# Side-chain requirements for a minibinder against a YCII-related protein

An exposed strand edge beside a helical surface poses a twofold chemical problem. A binder has to satisfy the strand's backbone hydrogen bonds while fitting its side chains to a neighboring mix of nonpolar, polar and charged groups. Here that site belongs to a YCII-related domain-containing protein from Bacteroidota, and the binder is a 63-residue minibinder. All structures and binding effects below are computed, so experiments might show something different.

Target sequence: MTQYLVTGTDFTTEGALDHRMAIRPQHIDMMKNLKESGNFLLGGAFLDEQGIMRGSSLVLQFETESDLQKWMSEEPYILNKVWETVDVKQYKIAQI

Starting binder sequence: SMEPRITLTRDPDDPDRVTLRLELGDFVMSVTFQRDPGDAPRQIRLTRELLERVAARIRARQQ

Folding the sequences together gives this model.
Amino acid sequence: MTQYLVTGTDFTTEGALDHRMAIRPQHIDMMKNLKESGNFLLGGAFLDEQGIMRGSSLVLQFETESDLQKWMSEEPYILNKVWETVDVKQYKIAQI
Amino acid sequence: SMEPRITLTRDPDDPDRVTLRLELGDFVMSVTFQRDPGDAPRQIRLTRELLERVAARIRARQQ
């Protein structure tokens, strides 16, 4: 499988955290489905200095680019504009 | 909603890494990959198709 580092940065507009929290159940359900299929390796939220969630960092893996495309086209944080920016990089977890 | 704009850039500090960037209104998505010398045009086309699919899905949900 090919590994990807996905970094989503939330909008900085007023109400951004409330919007993230409203969509979060759908995002978590998506991540659980990916974990069940062996596609989710690691994930979490970025916190600001006040401990408030402001973005996400995910390490995912897929057998094909088509599988990556399907996930990105369905990701609730993308489709509902929780993330303002999304960065996807091909990745390799260090074996230690 | 705005029309999607997809552009290609290279990292000046790593010329073998290629980034395709989608802009759709205030939404931005980028995909960066290691350039495969024998397959770069195909990698670029597939990545562009991906970003177009994402853009279409975002616009469809906003209507």

In the starting model, the binder's third strand pairs with the target strand running from Glu84 to Gln90. The binder's helix lies across a helical stretch of the target that includes Gln69, Met72, Ser73, Ile78 and Leu79. Each trial edits the running best, which is initially the starting design.

## Trial 1: R61W

Arg61, on the binder's helix, rests against target Leu79 and hydrogen-bonds to Asn80. R61W amounts to a large downgrade in predicted binding. Tryptophan touches both target residues but makes no hydrogen bond. A bulky, rigid ring may suit this partly polar spot less well than a flexible, charged chain.

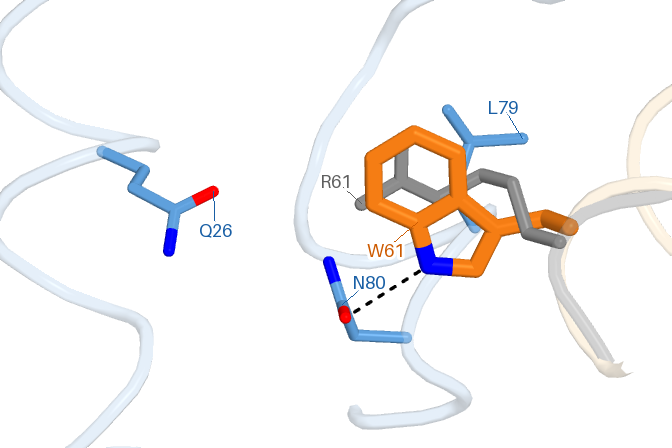
R61W near target Gln26, Leu79 and Asn80, with the old side chain in gray, the new one in orange and target residues in blue. The close-ups each come from a single predicted structure, whose polar contacts are dashed; the discussion ignores those that don't recur across predictions.

## Trial 2: V54F+R61S

V54F enlarges a binder helix residue that touches target Met72, while R61S shortens the arginine beside target Leu79 and Asn80. The predicted effect on binding, judged against the running best, is a large reduction. The variant cannot be placed reliably on the target. Crowding at binder position 54 and lost contact at 61 are both plausible causes.

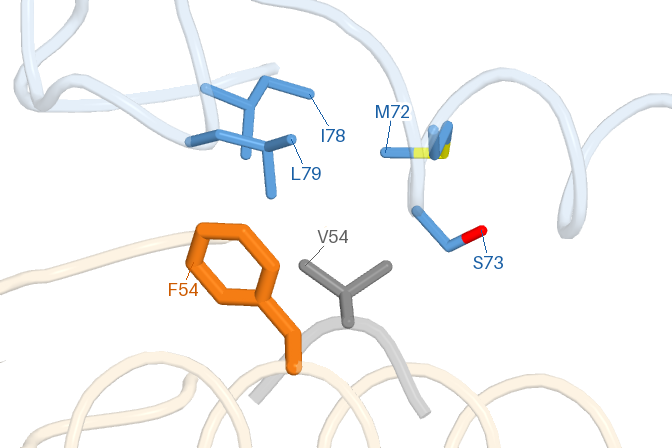
V54F with target Met72, Ser73, Ile78 and Leu79.

## Trial 3: R17D+I58R

Arg17, on the binder's second strand, only grazes target Lys89 and Gln90, whereas binder Ile58 sits against target Ile78 and Leu79. If the binder takes on R17D+I58R, its engagement is expected to be severely impaired. No dependable bound arrangement emerges. Putting a charge against a nonpolar patch is a likely cost, although the charge reversal at binder position 17 may contribute.

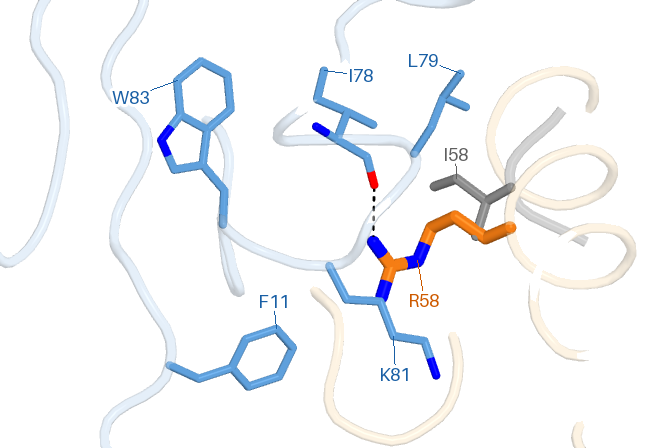
I58R with target Phe11, Ile78, Leu79, Lys81 and Trp83.

## Trial 4: R57Y

Binder Arg57 reaches from the helix to hydrogen-bond with the backbone and side chain of target Ser73, and it also contacts Leu79. Carrying R57Y, the modelled complex appears about as stable as the running best, and the edit is not kept. Tyrosine retains the Leu79 contact without the hydrogen bonds, while binder Ile58 and Arg61 lose their contact with that leucine. The bonds to Ser73 therefore seem dispensable.

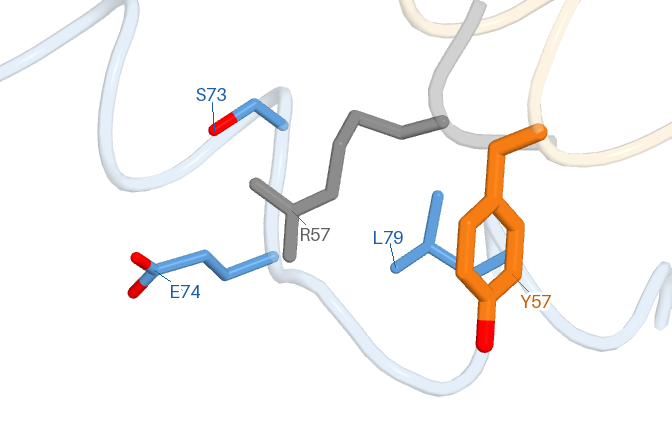
R57Y with target Ser73, Glu74 and Leu79.

## Trial 5: F27Y+V54Y

Phe27, on the binder's pairing strand, lies against target Ile78, Glu84 and Val86, and binder Val54 meets target Met72. In the presence of F27Y+V54Y, predicted binding is greatly diminished. The binder's placement becomes too uncertain to assign contacts. Both edits add bulk and a hydroxyl to largely nonpolar surroundings, and either could disrupt the fit.

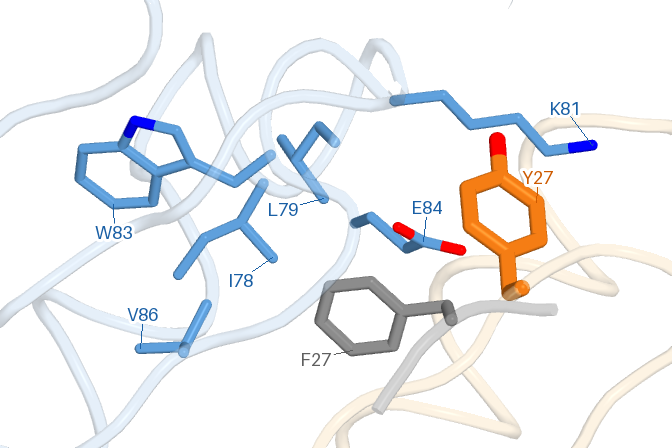
F27Y with target Ile78, Trp83, Glu84 and Val86 among its neighbors.

## Trial 6: F27E+R57K

F27E puts a carboxylate where the binder's ring meets target Ile78, Glu84 and Val86, and R57K replaces the arginine bonded to target Ser73. The pair represents a major downgrade in computed binding, with no trustworthy bound geometry. Since binder position 57 tolerates tyrosine, suspicion falls mainly on Glu27, which would give up nonpolar contact and might repel target Glu84.

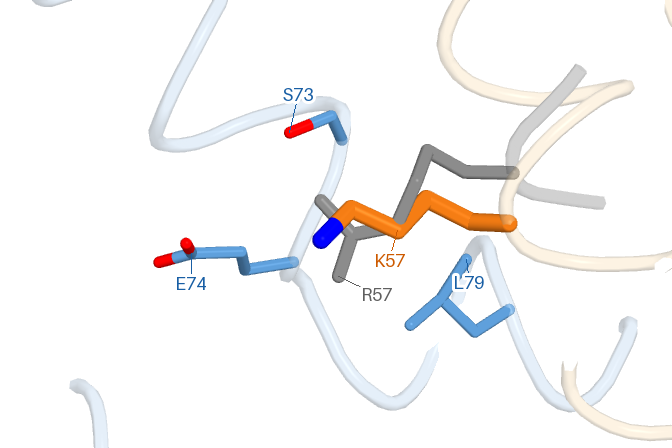
R57K with target Ser73, Glu74 and Leu79.

## Trial 7: F27N+V31I

Both edits lie on the binder's pairing strand. F27N swaps the ring over target Ile78, Glu84 and Val86 for a small amide, and V31I enlarges a residue that brushes target Val88. Their predicted effect relative to the running best is a steep reduction in binding. The model finds no convincing complex. Loss of the ring's nonpolar surface seems the likelier cause, but the edits are not separated.

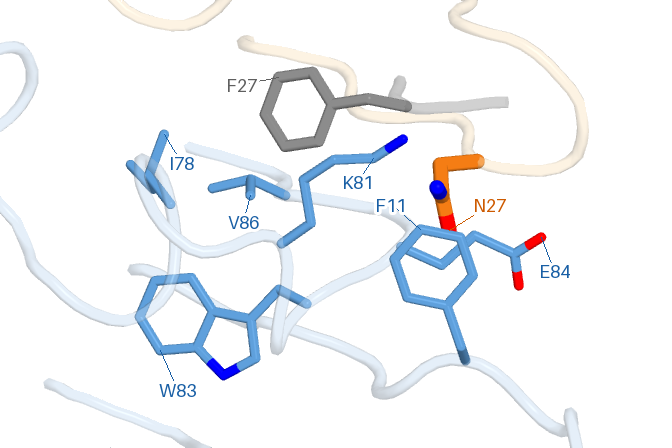
F27N, with the variant laid onto the earlier design's pose, near target Ile78, Trp83, Glu84 and Val86.

## Trial 8: D26Y

Asp26, in the binder loop leading into the pairing strand, contacts target Phe11 and forms a salt bridge with Lys81. If the binder takes on D26Y, its engagement is predicted to be strongly impaired. Tyrosine only skims target Phe11 and Glu84, so both original interactions are given up. The large ring probably cannot settle into the space that aspartate occupies.

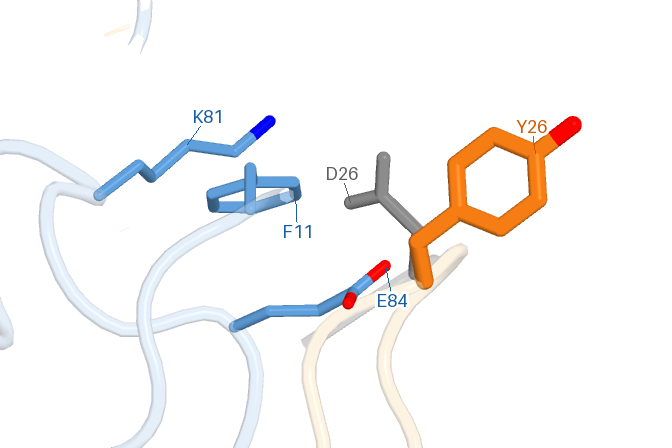
D26Y with target Phe11, Lys81 and Glu84.

## Trial 9: F33I+L46G

Binder Phe33, on the pairing strand, has marginal contact with target Gln90, as does binder Leu46, on the helix, with target Glu65 and Gln69. Carrying F33I+L46G, the complex is predicted to be more stable than the running best, and both edits are carried forward.

Ile33 makes no persistent target contact, and Gly46 scarcely reaches Gln69. Elsewhere, binder Phe27 gains contact with target Trp83, binder Asp26 approaches the like-charged target Glu84, and binder Arg61 loses its bond to target Asn80. These mixed changes do not clearly explain the gain, though reduced bulk may let the binder seat differently.

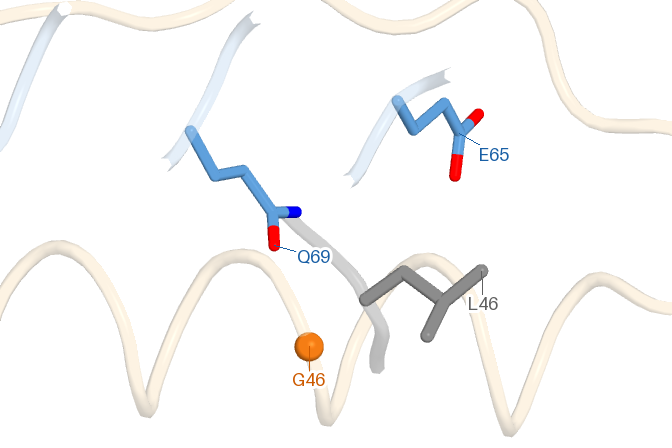
L46G with target Glu65 and Gln69.

## Trial 10: S30G+V54Y

Binder Ser30 pairs through its backbone with target Val86 and Val88. Binder Val54 now sits loosely among target Met72, Ser73, Ile78 and Leu79. With S30G+V54Y present, modelled binding is sharply diminished, and the binder has no well-defined position. Glycine can still make backbone bonds but may loosen the strand. An aromatic ring at position 54 again accompanies a large loss, which suggests limited room.

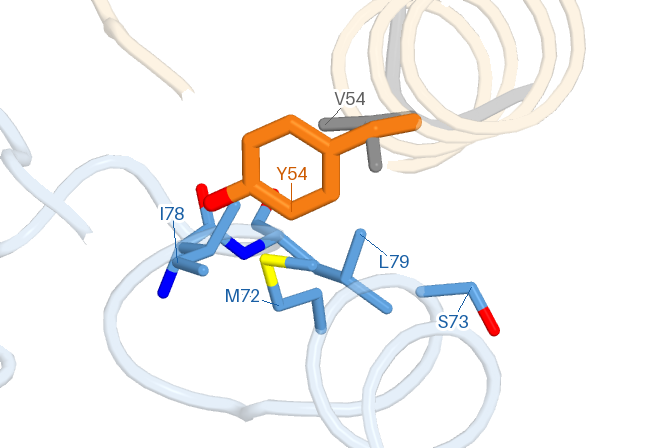
V54Y, with the variant laid onto the earlier design's pose, near target Met72, Ser73, Ile78 and Leu79.

## Trial 11: R35L

Arg35 lies in the binder loop after the pairing strand and has no lasting contact with the target. R35L counts as an upgrade in predicted binding and joins the running best. Leucine makes no stable contact either. Binder Arg61 regains its bond to target Asn80, and binder Asp26 is no longer close to target Glu84. The benefit is presumably indirect, perhaps through loop conformation or overall charge.

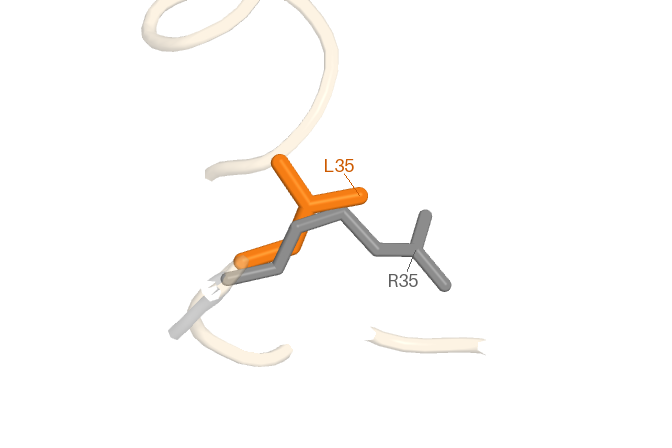
R35L, with no target residue near enough to be drawn.

## Trial 12: D26L+L50H

D26L replaces the binder aspartate that engages target Phe11 and Lys81, and L50H alters a helix residue lying across target Gln69, Met72 and Ser73. Judged against the running best, the computed effect is a large reduction in binding. His50 keeps those helix contacts and adds a hydrogen bond to the Gln69 backbone, while Leu26 merely brushes target Phe11 and Glu84. The weakened loop contact may be responsible, as may the cost of partly burying histidine.

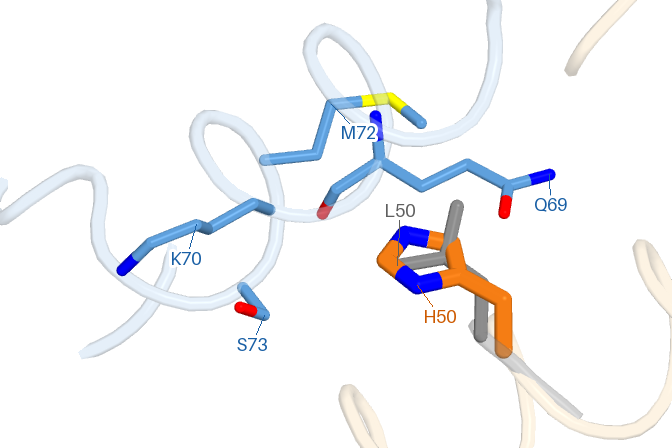
L50H with target Gln69, Lys70, Met72 and Ser73.

## Trial 13: R57D

R57D reverses the charge of the binder residue that bonds to target Ser73 and leans on Leu79. If the binder takes on this edit, its engagement is expected to be roughly preserved, and the running best stays as it is. Aspartate hardly reaches either target residue, supporting the inference that this position adds little despite its hydrogen bonds.

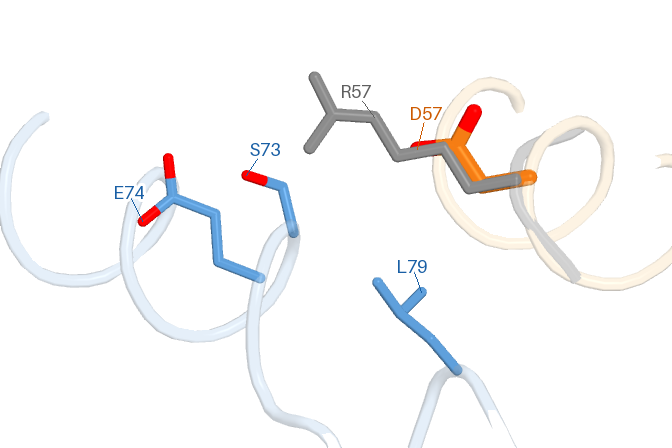
R57D with target Ser73, Glu74 and Leu79.

## Trial 14: F27R+R57E

In the running best, binder Phe27 covers target Glu84 and Val86, and binder Arg57 engages target Ser73 and Leu79. Carrying F27R+R57E, the modelled complex appears far less stable. Arg27 bonds to the backbone of target Ile78 but lies against the like-charged Lys81, and Glu57 touches target Ser73. Contacts grow farther along the paired strands, while the binder's helix loses others with target Met72, Asn80 and Lys81. Given the tolerance at position 57, exchanging the ring for a charge is the more probable cause.

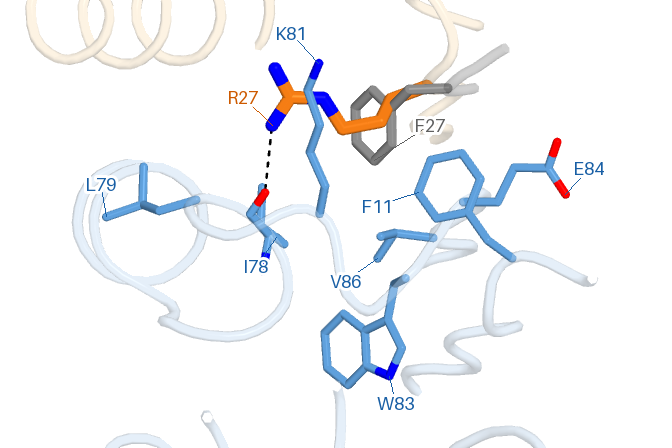
F27R with target Ile78, Lys81, Glu84 and Val86 among its neighbors.

## Trial 15: L50A+Q62E

Binder Leu50 spans target Gln69, Met72 and Ser73, and binder Gln62, near the end of the helix, just reaches target Lys81. In the presence of L50A+Q62E, predicted binding is enhanced, and both edits are kept.

Ala50 retains only the Gln69 contact, while Glu62 forms a salt bridge with Lys81. Binder Val31 also settles against target Val88, and binder Gln43 hydrogen-bonds to target Glu65. The new charge pair, a closer fit allowed by alanine, or both could account for the gain.

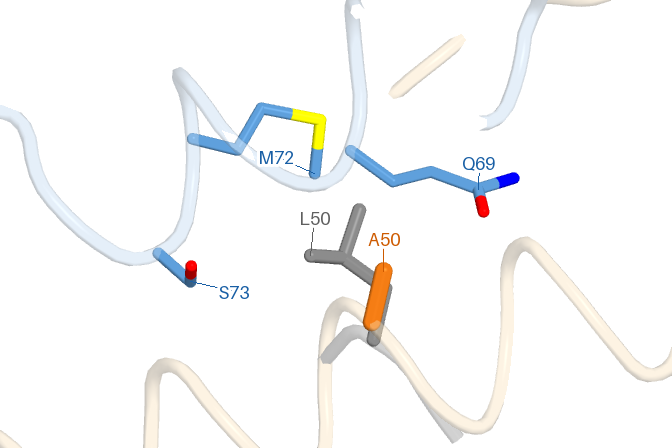
L50A with target Gln69, Met72 and Ser73.

## Trial 16: D26I

Binder Asp26 still touches target Phe11 and pairs with Lys81. D26I is a neutral edit for predicted binding and is not adopted. Isoleucine loses the salt bridge but stays against Phe11, unlike tyrosine and leucine earlier, so that contact may matter more than the charge. The background also differs, because binder Glu62 now offers Lys81 another partner.

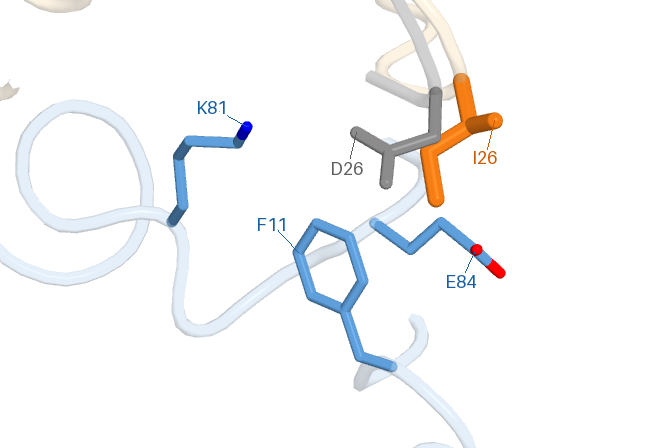
D26I with target Phe11, Lys81 and Glu84.

## Trial 17: V54T

V54T exchanges a methyl for a hydroxyl on the binder residue touching target Met72. Its predicted effect on binding, compared with the running best, is neutral, so valine stays. Threonine hydrogen-bonds to the Met72 backbone, and binder Arg53 gains contact with target Ser73. The edit is probably tolerated because it preserves valine's shape and its hydroxyl finds a partner.

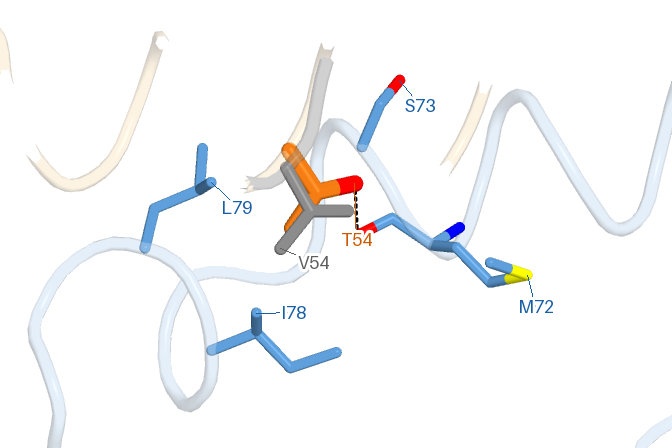
V54T with target Met72, Ser73, Ile78 and Leu79.

## Trial 18: M29Y+T47L

Binder Met29 projects from the pairing strand onto target Met72, Ile78 and Val86, while binder Thr47, on the helix, lightly touches target Gln69. If the binder takes on M29Y+T47L, its engagement is predicted to be impaired. Tyr29 keeps the same partners, Leu47 reaches target Met72, and new hydrogen bonds form with target Gln90. However, binder Asp26 loses target Phe11 and Lys81. The added bulk may tilt the binder, favoring one end of the strand at the other's expense.

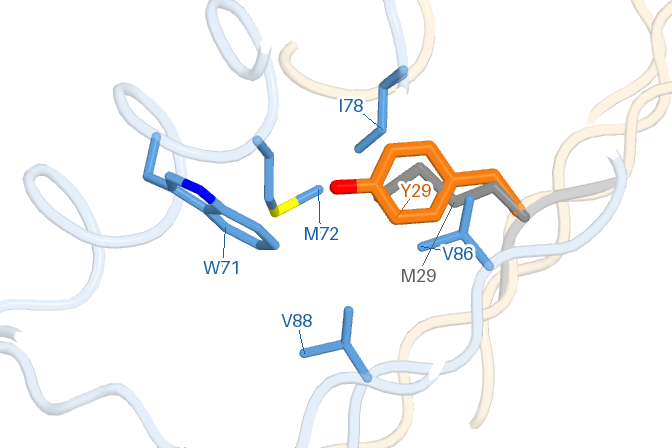
M29Y with target Trp71, Met72, Ile78, Val86 and Val88.

## Trial 19: F27A+Q43M

F27A removes the binder's ring from target Glu84 and Val86, and Q43M replaces the helix residue bonded to target Glu65. Carrying both, the complex is computed to be much less stable than the running best. Ala27 makes only glancing contact with target Lys81 and Glu84, and Met43 touches Glu65 without a hydrogen bond. Binder Leu51 also loses target Met72. A new salt bridge from binder Arg42 to Glu65 apparently cannot offset these losses.

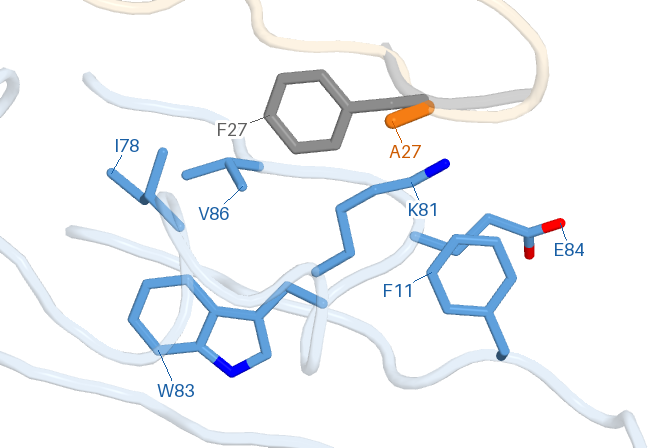
F27A with target Ile78, Lys81, Glu84 and Val86 among its neighbors.

## The best design

The overall best is the variant from trial 15, which carries F33I+R35L+L46G+L50A+Q62E. Its predicted binding is far better than that of the start, and its interface is modelled with confidence.

Final binder sequence: SMEPRITLTRDPDDPDRVTLRLELGDFVMSVTIQLDPGDAPRQIRGTREALERVAARIRAREQ

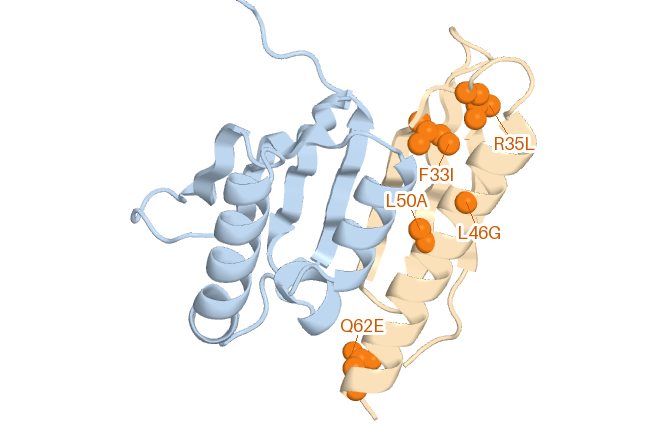
The whole final complex, with the target in pale blue, the binder in pale orange and side chains that differ from the start as orange spheres.

## What this target wants from a binder

The predictions favor a strand whose backbone, at binder positions 28, 30 and 32, pairs with target Glu84, Val86 and Val88. Beside it, nonpolar binder residues Phe27, Met29, Val31, Leu51 and Ile58 cover target Met72, Ile78, Leu79, Val86 and Val88. Phenylalanine is the safest choice at 27, since every replacement accompanies a large predicted loss, although none is tested alone. Position 54 suits a compact, branched residue such as valine or threonine.

Around this core, the models favor aspartate or isoleucine at binder position 26, against target Phe11, and arginine at 61, while position 57 accepts very different side chains. Smaller residues at 33, 46 and 50 and a glutamate at 62 facing target Lys81 are favored in the pairs tested. Leucine at 35 helps without a steady target contact.

The predictions argue against tyrosine at binder position 26 and tryptophan at 61. On the weaker evidence of paired edits, they also discourage aromatic rings at 29 or 54, charges at 27 or 58, and glycine at 30 in the pairing strand.